# Designing a minibinder against ribosomal protein uL14

An arginine ends a run of three positively charged residues in a loop of large ribosomal subunit protein uL14, our target. Nearby strands mix nonpolar side chains with lysines. All structures and outcomes here are computed rather than measured, so real binding may differ.

Target: MIQMQSVLEVADNSGAKRVMCIKVLGGSKRRYARIGDLIKVTVKQALPRSSDDRRGAARGREEVRKGNVYNAVVVRSRSGIRRPDGTLVKFDRNAAVLLSNKKEPLGTRIFGPVPHELRAKDFTKIISLAPEVI

Starting binder, 70 residues: GFKFDFDSDLDDDIIENFLITMLEMIEEYEEDVANGDADEEDREYLRFLRRNYRQYMREYERRMRRKRRQ

Structure prediction before any mutation:
Amino acid sequence: MIQMQSVLEVADNSGAKRVMCIKVLGGSKRRYARIGDLIKVTVKQALPRSSDDRRGAARGREEVRKGNVYNAVVVRSRSGIRRPDGTLVKFDRNAAVLLSNKKEPLGTRIFGPVPHELRAKDFTKIISLAPEVI
Amino acid sequence: GFKFDFDSDLDDDIIENFLITMLEMIEEYEEDVANGDADEEDREYLRFLRRNYRQYMREYERRMRRKRRQ
Repeated sequence: MIQMQSVLEVADNSGAKRVMCIKVLGGSKRRYARIGDLIKVTVKQALPRSSDDRRGAARGREEVRKGNVYNAVVVRSRSGIRRPDGTLVKFDRNAAVLLSNKKEPLGTRIFGPVPHELRAKDFTKIISLAPEVI
Repeated sequence: GFKFDFDSDLDDDIIENFLITMLEMIEEYEEDVANGDADEEDREYLRFLRRNYRQYMREYERRMRRKRRQ
């Protein structure tokens, strides 16, 4: 499960590569986040920006920098998700998608698989942008 | 239990964000303890938060002292 100090890879093209969880959102005394839960993260590693990214970013206005703080949603976790038929879907790495203040993805693309349970949590944009829904 | 993984490679801004957040959470848990609203898992997490806070604060202070000597 995701908690304070957990490191997650970023599964979008927002410009962040790795983030660290600094707080689990969603209520008082929340200590653990599961897939579909909101977290607050700080950027540990940001990707260098290319000329093509700069041209697109000039229209999008979103600039992700190391040390900045963002909201994010957990889209993959090593602990996984248990389904009603008893199966457990686990992932090799923890992953998050960075969000705006309006709970919309900061990036325009999602990398790797996401679990369909995100749809029930109102992350339909993430589902539609993902290359694989499992 | 809660695992402590101190990361000394974090930038000053990241450490500051972490310290601010940890201090806020420590204050919330301390209030719950004082009001009798904390169970044993809450107390364990408070100890974890305090350990993390102290370790990152020591690193932050060390960096600030180094900058002043420059």

Each variant is compared with the parent sequence, the best design so far.

## 1. D5K

The binder's loop residue D5 hydrogen-bonds through its backbone to target Q5. What does reversing its charge with D5K do? Computed binding goes up sharply, and the edit is kept. The backbone bond persists and binder M25 gains contact with target K23, which hardly explains so large a gain.

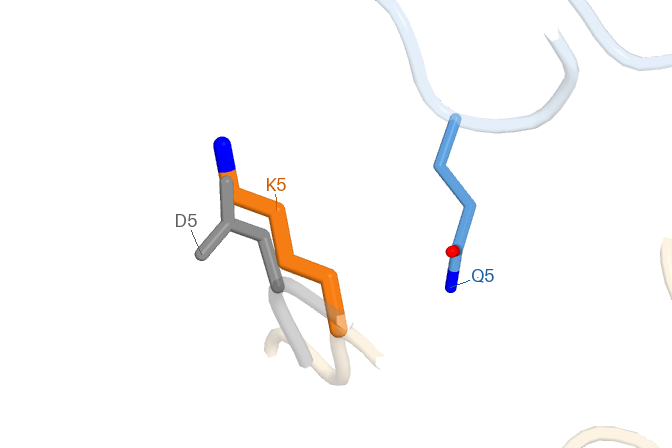
D5K beside target Q5, with the old side chain gray, the new orange and the target blue. Here and below, any dashes link polar atoms that lie close in one sampled model; the text follows the consensus of the predictions, so the two can differ.

## 2. I14V and E41D

Binder I14 rests against target T42 and K44, while E41 salt-bridges target R31. Can both be shortened? The variant scores far below the parent sequence. V14 trades K44 for target G67, and D41 holds R31 only by a backbone hydrogen bond. Binder D11 and N17 also lose polar contacts, suggesting wider loosening.

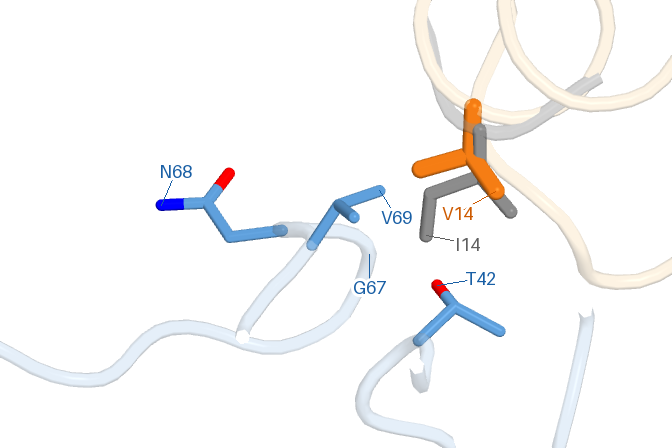
I14V near target T42 and G67, with the old binder overlaid on the new pose.

## 3. F6L and M22S

Binder F6 grazes target Q5, and M22, in the first helix, lies against target M4. How do leucine and serine fare? Computed binding drops steeply, and no reliable pose emerges. Serine may leave M4 uncovered, though either edit could be responsible.

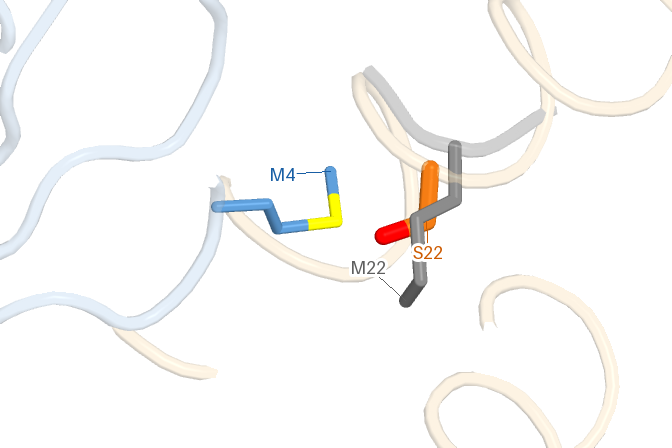
M22S beside target M4.

## 4. I14L and F18Y

Binder I14 touches target T42 and K44, while F18 spans target M4, Q5 and M20 through I22. What follows from two conservative edits? Together they are predicted to destabilize the complex greatly. The binder's placement becomes too uncertain to blame either one.

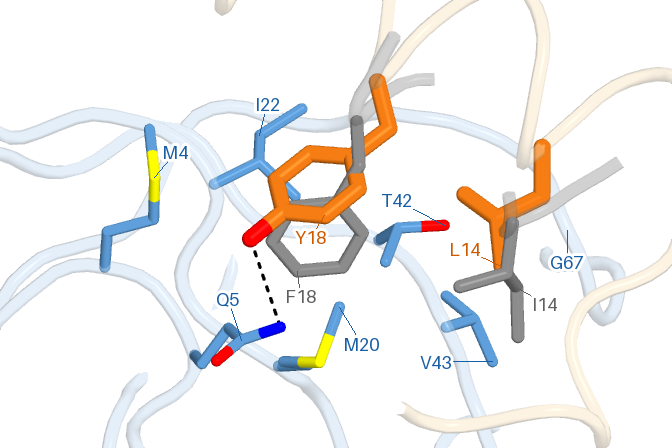
I14L and F18Y among target M4, Q5, M20, I22 and T42.

## 5. F2M and Y56R

Binder F2 leans on target R31 and Y32, and Y56 hydrogen-bonds to target Q5. What if both rings go? The variant scores far lower, without a dependable pose. Lost aromatic packing or added positive charge might account for it.

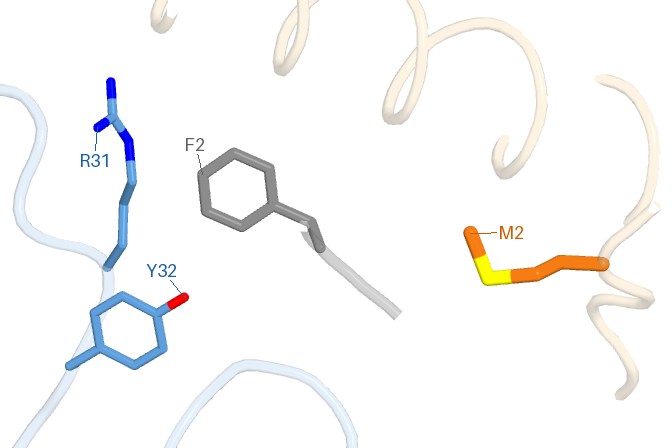
F2M near target R31 and Y32, overlaid on the earlier design's pose.

## 6. E28Y

Binder E28, in the first helix, only brushes target K23. How does tyrosine compare? Computed binding goes down. Y28 reaches target S28, but binder N17 loses its bond to target T42. An acid probably suits these positive surroundings better.

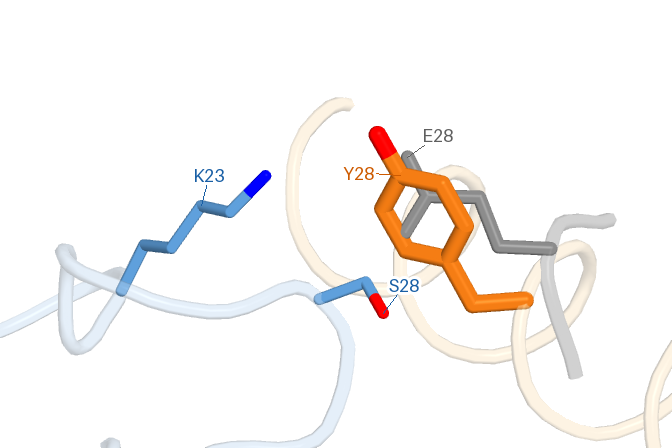
E28Y beside target K23 and S28.

## 7. F18L and F48M

Binder F18 covers the patch around target M20, while F48 skims target M4 and Q5. What happens with leucine and methionine? The pair is predicted to stabilize the complex and is carried forward. L18 retains target Q5, M20 and I22, while M48 makes no lasting contact. Binder F4 now meets M4, perhaps using freed space.

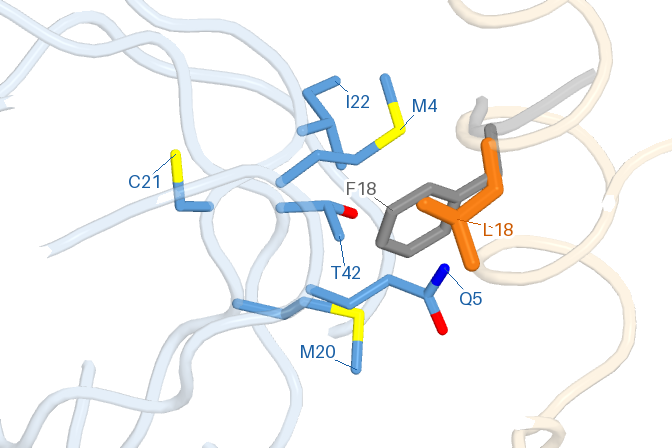
F18L among target M4, Q5, M20 and I22.

## 8. D42N

From the second helix, binder D42 salt-bridges target K29 and R31. Does its charge matter? D42N scores below the parent sequence. Asparagine, similar in shape but neutral, replaces both bridges with a hydrogen bond to R31, so charge is the likely difference.

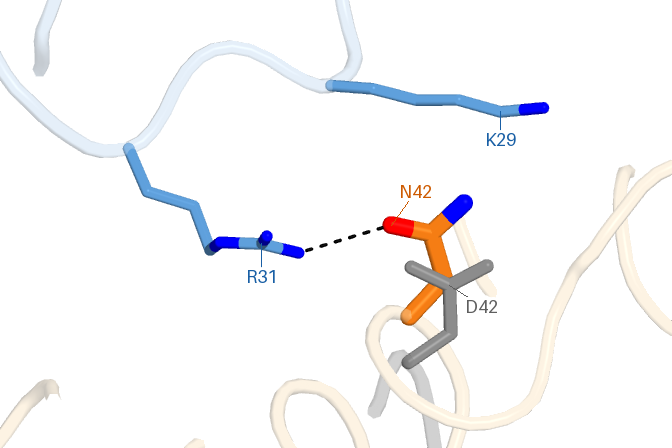
D42N beside target K29 and R31.

## 9. F2E and N17V

Binder F2 touches target R31 and Y32, and N17 hydrogen-bonds to target T42 and the G67 backbone. What do glutamate and valine bring? Computed binding goes far down. E2 shifts to target Q3, and V17 contacts target I22 and V69. Valine cannot make asparagine's side-chain bonds, plausibly part of the cost.

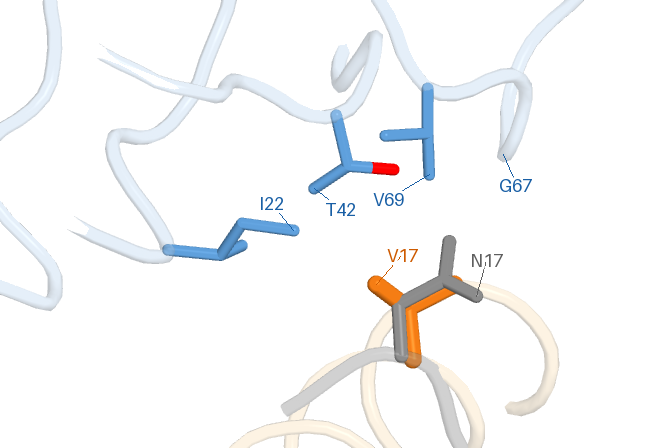
N17V among target I22, T42, G67 and V69.

## 10. D13A and E41D

Binder D13 scarcely reaches target G67, while E41 pairs with target R31. Suppose one acid is removed and the other shortened? Computed binding goes up, and both edits stay. Neither new residue makes much contact, but binder T21 bonds to the target's I22 backbone and binder E24 bridges to target K23, suggesting a favorable resettling. E41D also appeared in a losing pair, so its own effect is unclear.

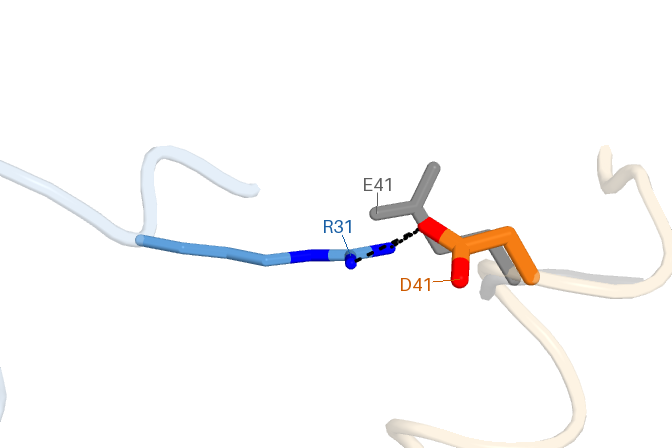
E41D beside target R31.

## 11. K3H

The binder's loop residue K3 has no stable contact with the target. Will histidine change anything? Computed binding holds about level, and the parent sequence stands. H3 is equally unengaged, which probably explains it.

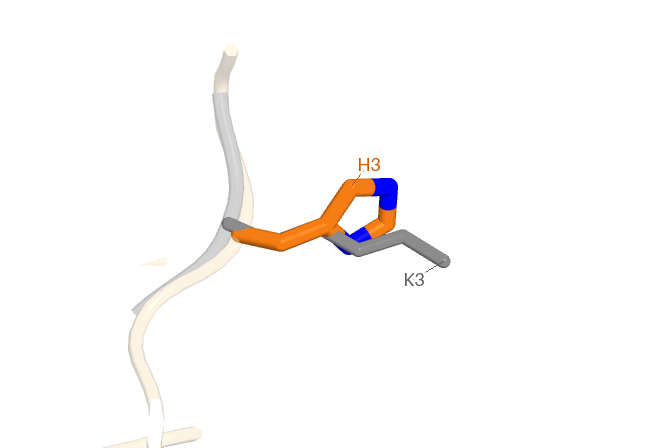
K3H, with no target residue close enough to draw.

## 12. T21D and D41R

Binder T21 bonds to the target's I22 backbone, and D41 lightly touches target R31. What comes of an acid at 21 and a base at 41? They are predicted to destabilize the complex. D21 exchanges the backbone bond for a salt bridge with target K40, while R41 sits near R31, where repulsion may outweigh any gain.

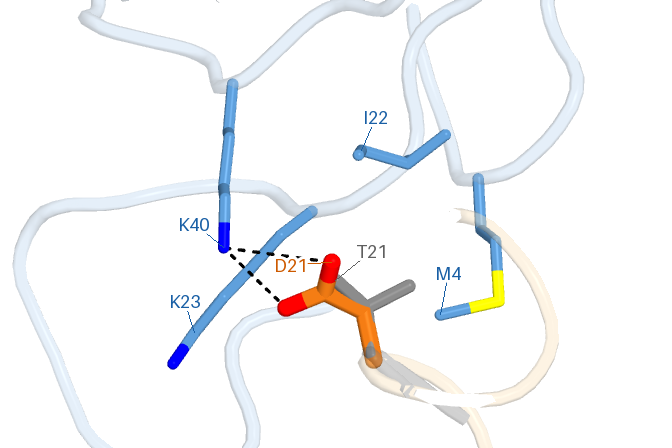
T21D near target I22, K23 and K40.

## 13. L18Y and T21A

Binder L18 contacts target Q5, M20 and I22, and T21, a helical turn away, contacts target I22 and K23. What if one grows as the other shrinks? The variant scores above the parent sequence and replaces it. Y18 adds contact with target M4 and a hydrogen bond to Q5, while A21 stays against I22. Alanine may make room for tyrosine, which fared poorly earlier alongside L14 and T21.

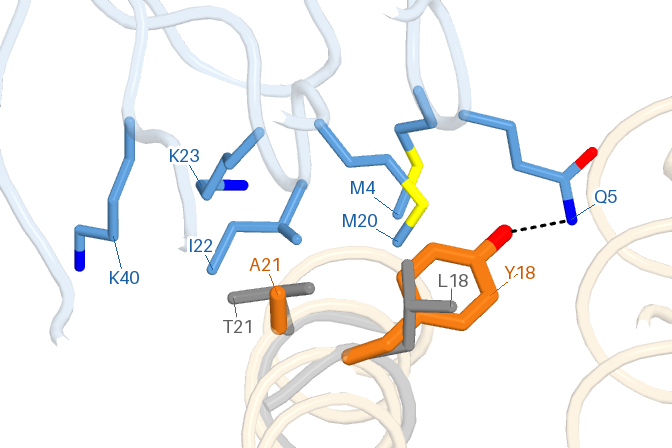
L18Y and T21A among target M4, Q5, M20, I22 and K23.

## 14. K5Y and E24Y

Binder K5 holds target Q5 through its backbone, and E24 now only grazes target K23 and K40. How do two tyrosines do? Computed binding falls. Y5 adds contacts with Q5 and Y24 lies against K23, but binder E28 loses a salt bridge to that lysine, possibly the more valuable interaction.

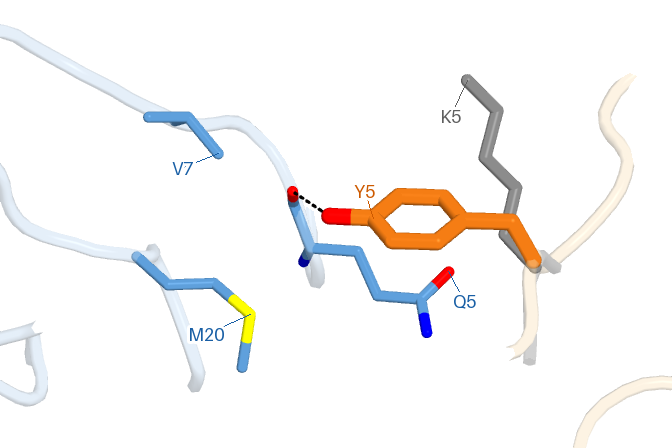
K5Y near target Q5, V7 and M20.

## 15. D7E

The binder's loop residue D7 just reaches target K44. What does a longer acid achieve? The variant scores about even and is not kept. E7 does bridge to K44, but the cost of shedding water and ordering flexible side chains may cancel the benefit.

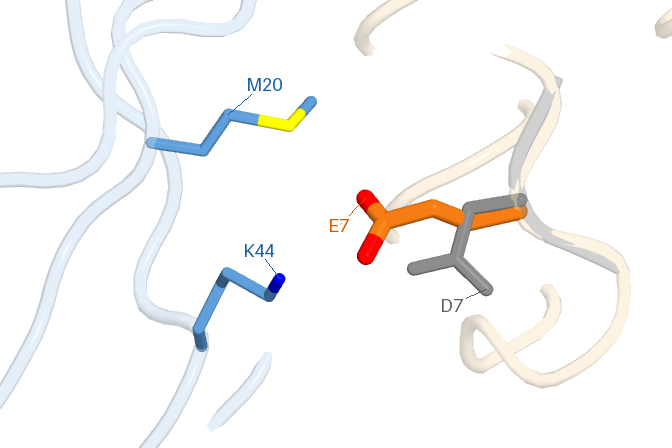
D7E near target M20 and K44.

## 16. E28L and N52H

Binder E28 bridges to target K23 and bonds to the K29 backbone, while N52 hydrogen-bonds to target Q5. Can leucine and histidine take over? They are predicted to destabilize the complex severely. L28 merely rests on target S28, H52 hardly meets Q5, and binder Y18 loses its Q5 bond. These polar losses are the likely cause.

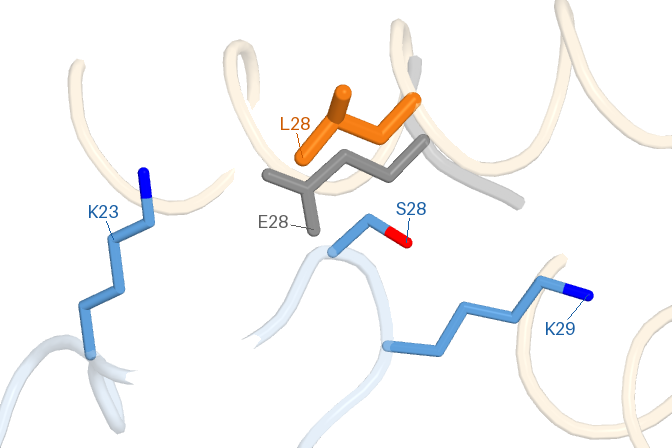
E28L near target K23, S28 and K29.

## 17. D7M and Y45R

Binder D7 skims target K44, and Y45, in the second helix, lies against target R31. Where do methionine and arginine leave the design? It scores far below the parent sequence. M7 finds no steady partner, and R45 presses a positive charge against R31, probably repelling it.

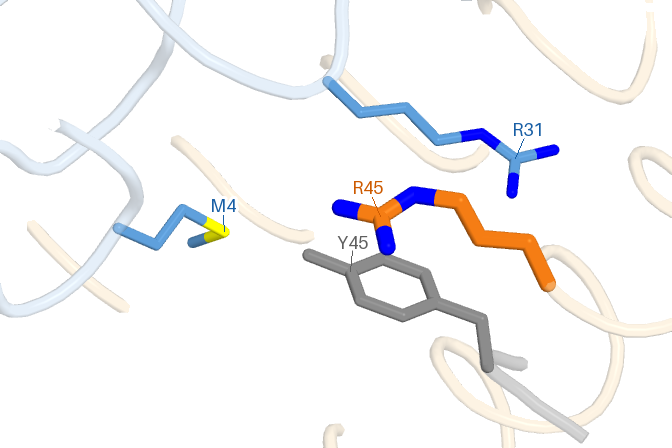
Y45R near target M4 and R31.

## 18. F2Y and Y18F

Binder F2 touches target Q3, and Y18 hydrogen-bonds to target Q5. What if the hydroxyl moves from one ring to the other? Computed binding goes down sharply. Y2 disengages, and F18 keeps its packing, but both it and binder N52 lack bonds to Q5. That suggests a role for the Y18 hydroxyl, although F2Y may share the blame.

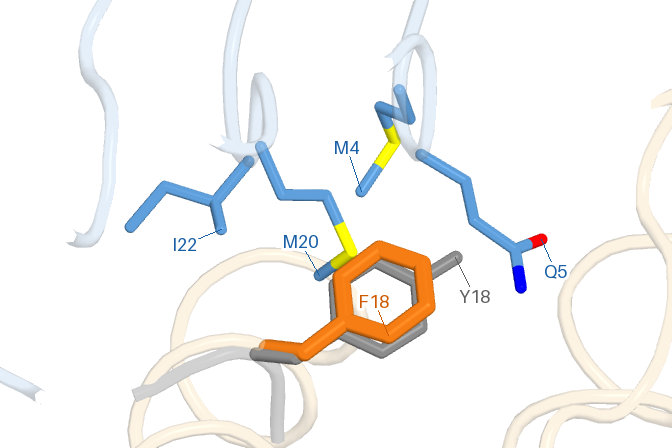
Y18F among target M4, Q5, M20 and I22.

## What this target wants

The best design is variant 13, which scores far above the start and carries D5K, D13A, F18Y, T21A, E41D and F48M.

Final binder: GFKFKFDSDLDDAIIENYLIAMLEMIEEYEEDVANGDADEDDREYLRMLRRNYRQYMREYERRMRRKRRQ

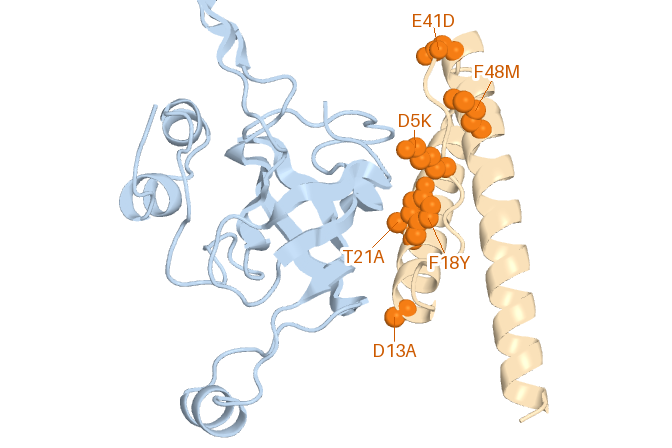
The final complex, with the target pale blue, the binder pale orange and changed side chains as orange spheres.

Along the target's strands, the predictions favor nonpolar packing edged with hydrogen bonds. Binder Y18, paired with a small A21, covers target M4, M20 and I22, flanked by binder I14 and M22. Binder Y18, N52 and the K5 backbone bond to target Q5, and binder N17 to target T42 and G67. Lysine is strongly favored over aspartate at binder position 5, for unclear reasons.

Around target K23, K29 and R31, the predictions favor acids at binder positions 28 and 42, with binder Y45 against R31. They disfavor neutralizing those acids, placing arginine near R31, or trading polar bonds for bulk. Most of these preferences come from paired edits, so those at positions 5, 28 and 42, each tested alone, are the best supported.